# Mutations in a minibinder against an Apea-like HEPN domain-containing protein

Target, an Apea-like HEPN domain-containing protein from Pseudomonadota: MVTFSNFRTLDPETADLAHELVENAGRQRSSFMSFISLWMGFNGWMESVTGADHDAAMITAIAENRRATDAYERLMHDDDFQRRVLAFSQLWPVLNVRDVRQKLGRDAFWAQERDELFDRCRREGVKMQPLGWTQGDVPTWPQLLRVIYCVRCNLFHGAKSPQHGRDRDLVRRSDRILRLFIERSGCFEWTD

Starting minibinder: MSEEELKKFLKRALKRLEKRLKKSGMSEDEKKIIENLRKAIDSGNSDQESTILIKLFALFTRRD

The site is largely helical. In the starting design, binder helix 3 lies against a hydrophobic patch that includes target M33, I36, M40 and F156. Binder helix 1 meets target L17, L21 and the acidic E20, E47 and D55, while the binder's terminal D64 reaches target R152.

All structures and effects on binding are computational predictions, not measurements. Each step mutates the current lead, initially the starting design, and is compared with it.

## Step 1: S50N

S50N is predicted to leave the stability of the complex essentially unchanged and is not kept. Both small polar side chains rest against target M33 from helix 3, and the amide finds no new partner.

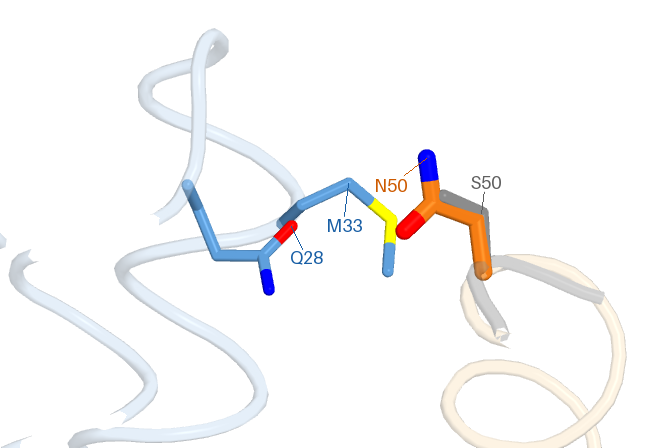
S50N near target Q28 and M33, with the old side chain gray, the new one orange and target residues blue. These views use one predicted model apiece and draw its polar contacts as dashes; some don't hold up in repeat predictions, and the text doesn't count them.

## Step 2: L53M

L53M is predicted to stabilize the complex and enters the lead. Leucine on helix 3 contacts target M33, whereas the longer, flexible methionine also reaches S37, probably fitting the surface better. Elsewhere, binder F60 gains contact with target W39, and binder D64 forms a backbone hydrogen bond with target R98.

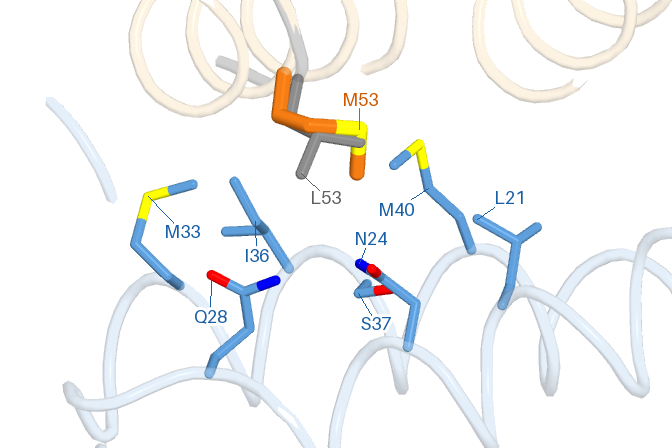
L53M among target L21, N24, M33, I36, S37 and M40.

## Step 3: S50P

Proline at position 50 is predicted to stabilize the complex, so S50P is carried forward. It only grazes target M33, which serine packed against, so the contacts do not explain the gain. Proline may instead help by restricting the local backbone.

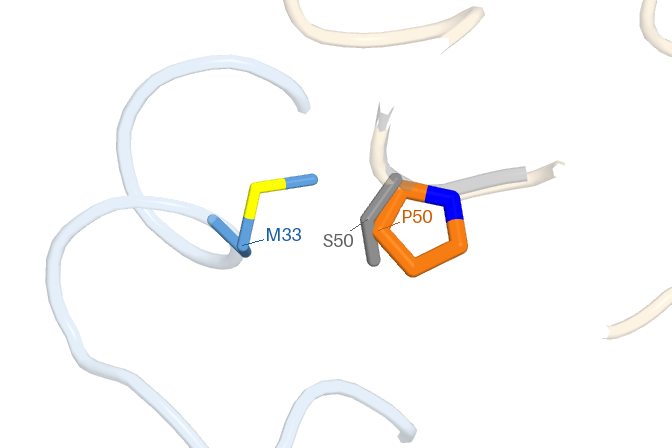
S50P beside target M33.

## Step 4: D64S

D64S is predicted to destabilize the complex greatly and is discarded. The terminal aspartate forms a salt bridge with target R152 and a backbone hydrogen bond with R98, despite lying near the like-charged D55. Serine hydrogen-bonds to target D55 and R152, but these neutral interactions apparently cannot replace the ion pair. Binder R16 also loses its hydrogen bond to target N43.

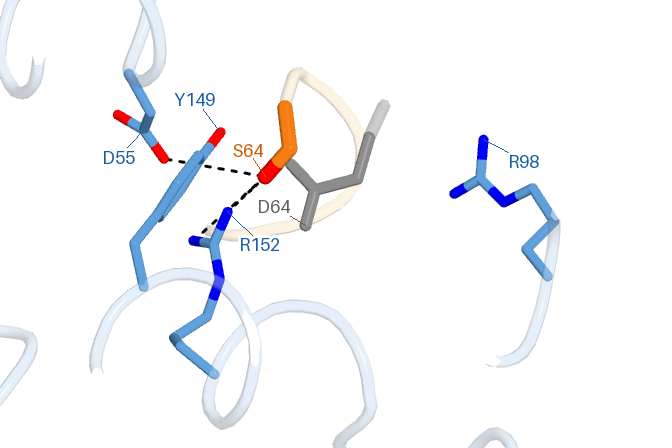
D64S with target D55, R98, Y149 and R152.

## Step 5: R20K

With R20K, the complex is predicted to be destabilized, and the lead keeps arginine. Lysine preserves the salt bridge from helix 1 to target D55 but not the hydrogen bond to N43, which binder R16 loses too. Arginine's broad guanidinium group may be better at engaging several partners together.

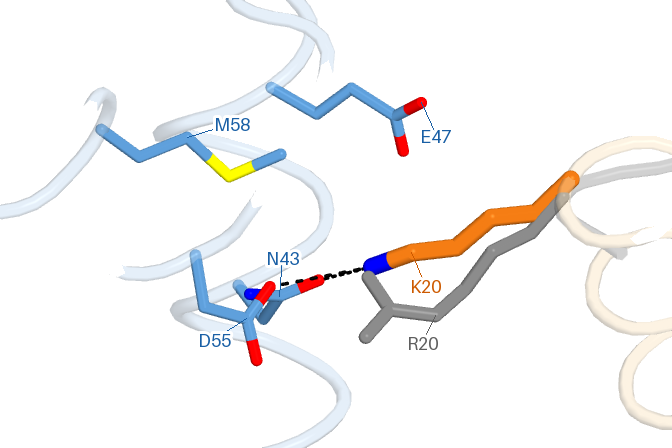
R20K near target N43, E47 and D55.

## Step 6: R16E/E49G/F57L

R16E/E49G/F57L is predicted to destabilize the complex severely and is dropped. The variant has no reliable pose, so only the former contacts are informative. Binder R16 pairs with target E47, which glutamate would likely repel, and binder F57 fills the hydrophobic patch around target I36, M40 and F156, where leucine offers less bulk. Binder E49 is peripheral. The individual effects cannot be separated.

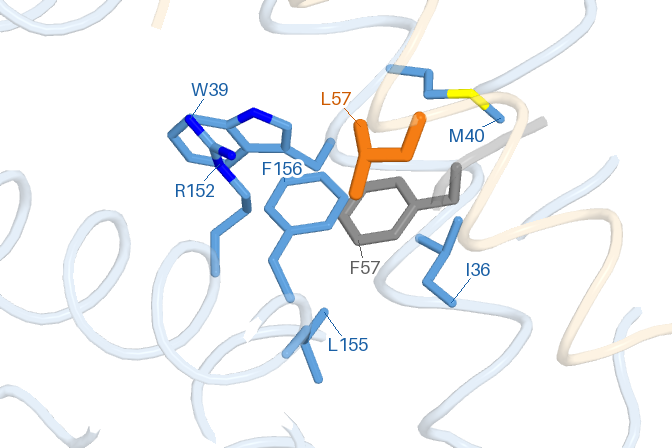
F57L with target I36, W39, M40, R152, L155 and F156.

## Step 7: R12K/R20V/E49R

R12K/R20V/E49R is predicted to destabilize the complex strongly and is not retained. Its placement on the target is uncertain. Lysine keeps the charge that binder R12 offers target E20, but valine cannot reproduce the polar bonds of binder R20 with target N43 and D55. E49R reverses a charge at the rim, near target N24 and Q28. Any of these mutations could contribute.

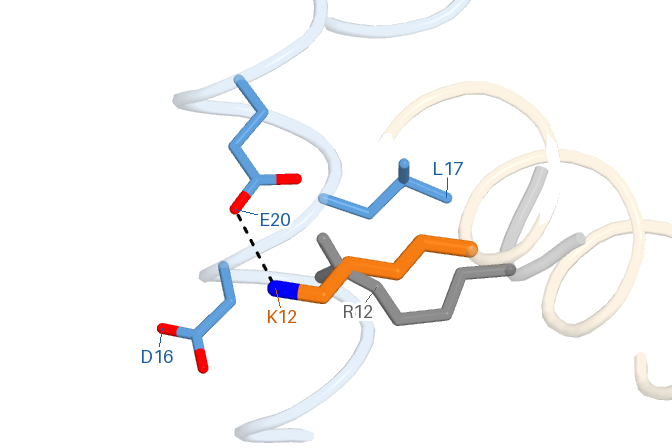
R12K near target D16, L17 and E20.

## Step 8: K23E

K23E is predicted to destabilize the complex and is set aside. The helix 1 lysine forms a salt bridge with target E47. Glutamate puts a negative charge beside that same carboxylate, plausibly turning attraction into repulsion.

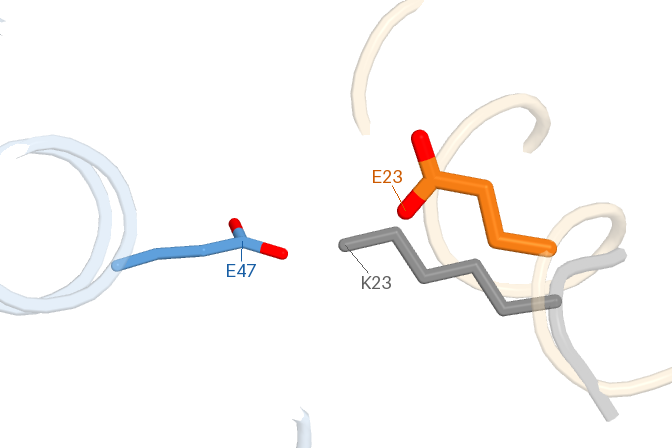
K23E opposite target E47.

## Step 9: A13V

The mutation A13V is predicted to stabilize the complex and joins the lead. Alanine on helix 1 scarcely reaches target L17, while valine packs against M40. The added hydrophobic bulk probably fills spare room, although binder F57 loses contact with target W39.

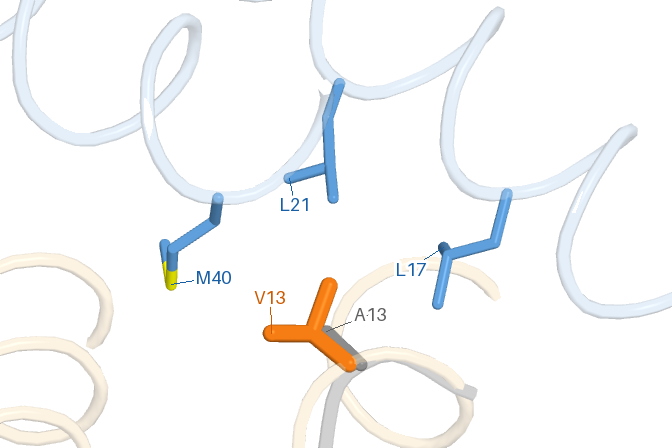
A13V with target L17, L21 and M40.

## Step 10: R20K

On the lead containing V13, R20K has no appreciable predicted effect on stability and is not adopted. Lysine gives up target N43 and D55 and pairs with E47, which binder K23 releases. Binder V13 leaves target M40, while binder P50 and M53 gain contact with target M33. These shifts may offset each other, and the contrast with step 5 suggests that the cost of lysine depends on its surroundings.

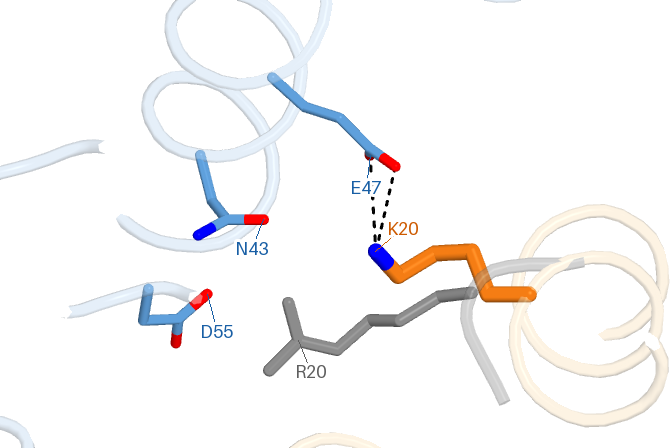
R20K with target N43, E47 and D55.

## Step 11: D64S

Applied to the current lead, D64S is predicted to destabilize the complex and is again rejected. Serine hydrogen-bonds to target D55 but loses both R98 and R152. The penalty is smaller than in step 4, perhaps cushioned by new interactions such as a salt bridge from binder R20 to target E47. Both results point to a role for the aspartate's charge.

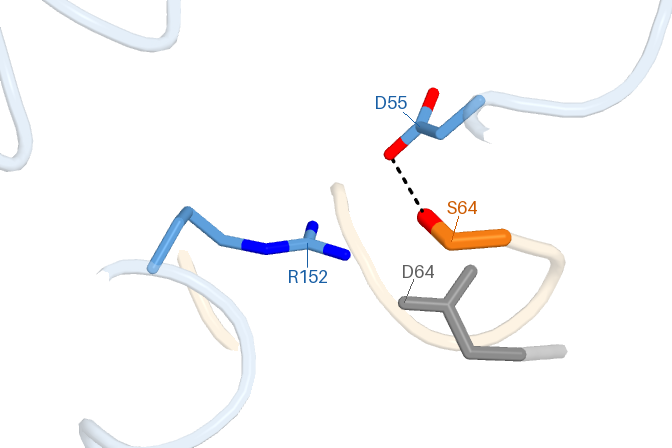
D64S near target D55 and R152, with the old binder superposed on the new pose.

## Step 12: F9W/V13P/A58M

F9W/V13P/A58M is predicted to destabilize the complex markedly, leaving the lead as it is. Tryptophan keeps the contacts of binder F9 with target E20, L21 and N24 but loses L17. Proline touches target L17 instead of M40 and may distort helix 1, since it lacks a backbone amide hydrogen. Methionine, like alanine before it, meets target F156. The salt bridge from binder K23 to target E47 also disappears, and no single cause can be assigned.

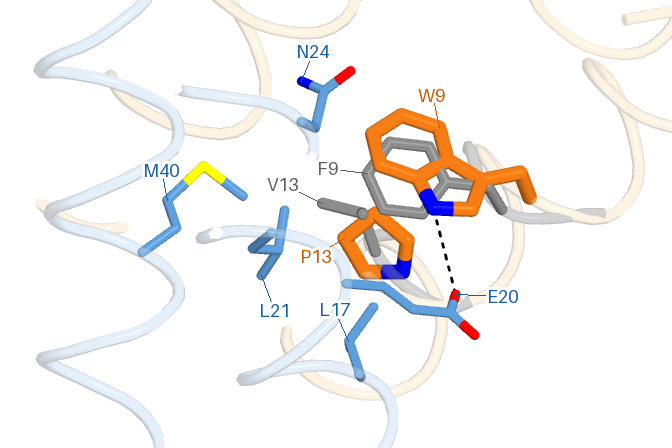
F9W and V13P with target L17, E20, L21, N24 and M40.

## Step 13: F9L/F57L/D64N

Together, F9L/F57L/D64N are predicted to destabilize the complex greatly and are not kept. The smaller leucines cover less surface, with position 9 losing target L17 and E20 and position 57 losing M40 and F156. Neutral asparagine gives up target R98 and R152. Binder I54 also parts from target M33 and F156. Thinner packing and the lost charge may both matter.

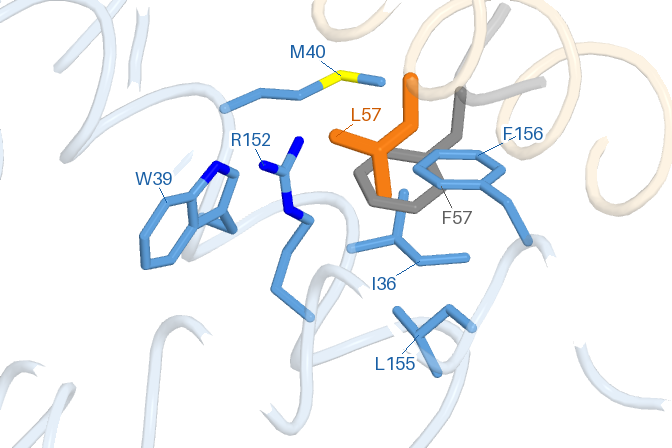
F57L among target I36, W39, M40, R152, L155 and F156.

## Step 14: R12W/P50F/I54R

R12W/P50F/I54R is predicted to destabilize the complex severely and is discarded. No dependable pose emerges. Tryptophan cannot form the salt bridge of binder R12 with target E20, and phenylalanine adds bulk near target M33. Arginine would bring a charge to where binder I54 nestles against target F32, M33 and F156. Each is a plausible liability, but none is tested alone.

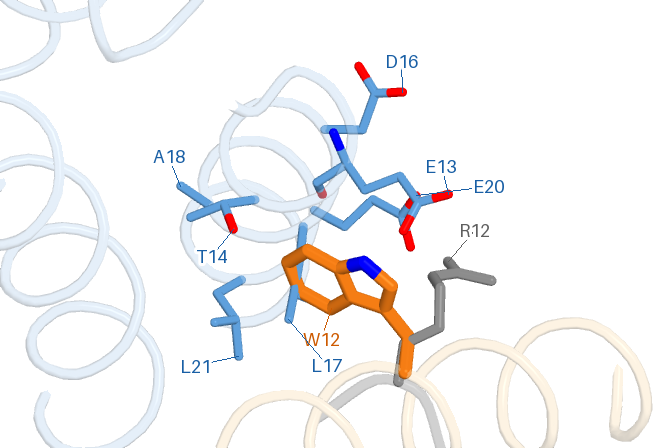
R12W near target E13, L17, E20 and L21, with the variant superposed on the earlier design's pose.

## Step 15: R12K/R16M/T61M

R12K/R16M/T61M is predicted to stabilize the complex and becomes the current lead. Binder K12 retains the contacts with target L17 and E20. Binder M16 keeps target L17 and trades polar bonds with N43 and E47 for packing against M40. On helix 3, threonine contacts only target R152, whereas methionine extends to C153, L155 and F156. Broader hydrophobic packing may outweigh the lost polar bonds, including that of binder D64 with target R98, but the gain belongs to the combination.

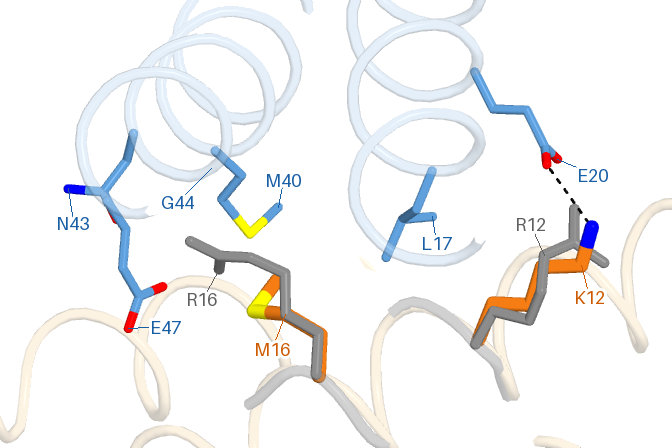
R16M and R12K with target L17, E20, M40, N43 and E47.

## Step 16: I33Q/A58P/M61I

The combination I33Q/A58P/M61I is predicted to destabilize the complex and is not carried forward. Binder position 33, on helix 2, makes no persistent target contact with either residue. Proline packs more closely against target F156 than alanine but may strain helix 3. The shorter, branched isoleucine retains only target R152, and binder I54 loses target F32 and F156. Poorer packing along helix 3 is a possible explanation.

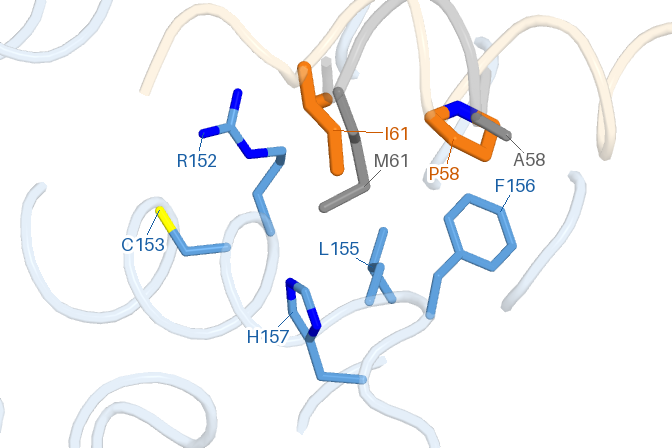
M61I and A58P with target R152, C153, L155, F156 and H157.

## The final design and the target's preferences

The best design is the lead from step 15, carrying R12K/A13V/R16M/S50P/L53M/T61M. Its interface is modelled with confidence, and its complex is predicted to be far more stable than the starting one.

Final minibinder: MSEEELKKFLKKVLKMLEKRLKKSGMSEDEKKIIENLRKAIDSGNSDQEPTIMIKLFALFMRRD

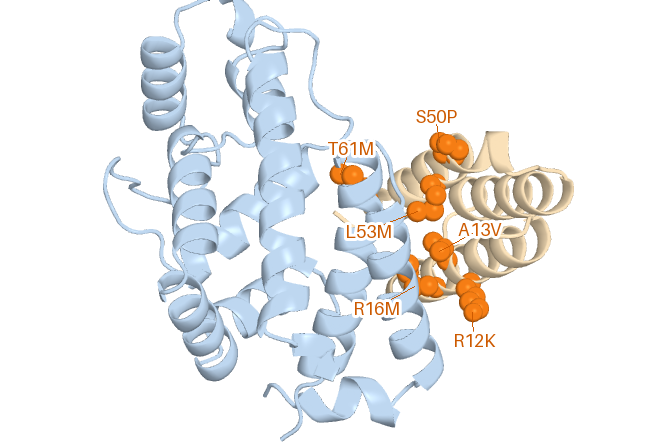
The final complex, with the target pale blue, the binder pale orange and side chains that differ from the start as orange spheres.

The predictions favor a hydrophobic center built from two binder helices. On helix 3, I54, F57 and F60 cover the patch spanning target F32, M33, I36, M40 and F156, flanked by flexible methionines at binder positions 53 and 61, with proline preferred at 50. On helix 1, F9, V13 and M16 cover target L17, L21 and M40. Single mutations support V13, P50 and M53, while the case for the others rests on contacts and combined changes.

Around this center, the predictions favor complementary charges: binder K12, R20 and K23 facing target E20, D55 and E47, respectively, and binder D64 facing target R98 and R152. Lysine can stand in at position 20 in one background but brings no gain. The clearest things to avoid are an acid at binder position 23 and loss of the aspartate at 64. Less certainly, the predictions disfavor smaller side chains at 9 and 57, a charge at 54, and proline at 13 or 58.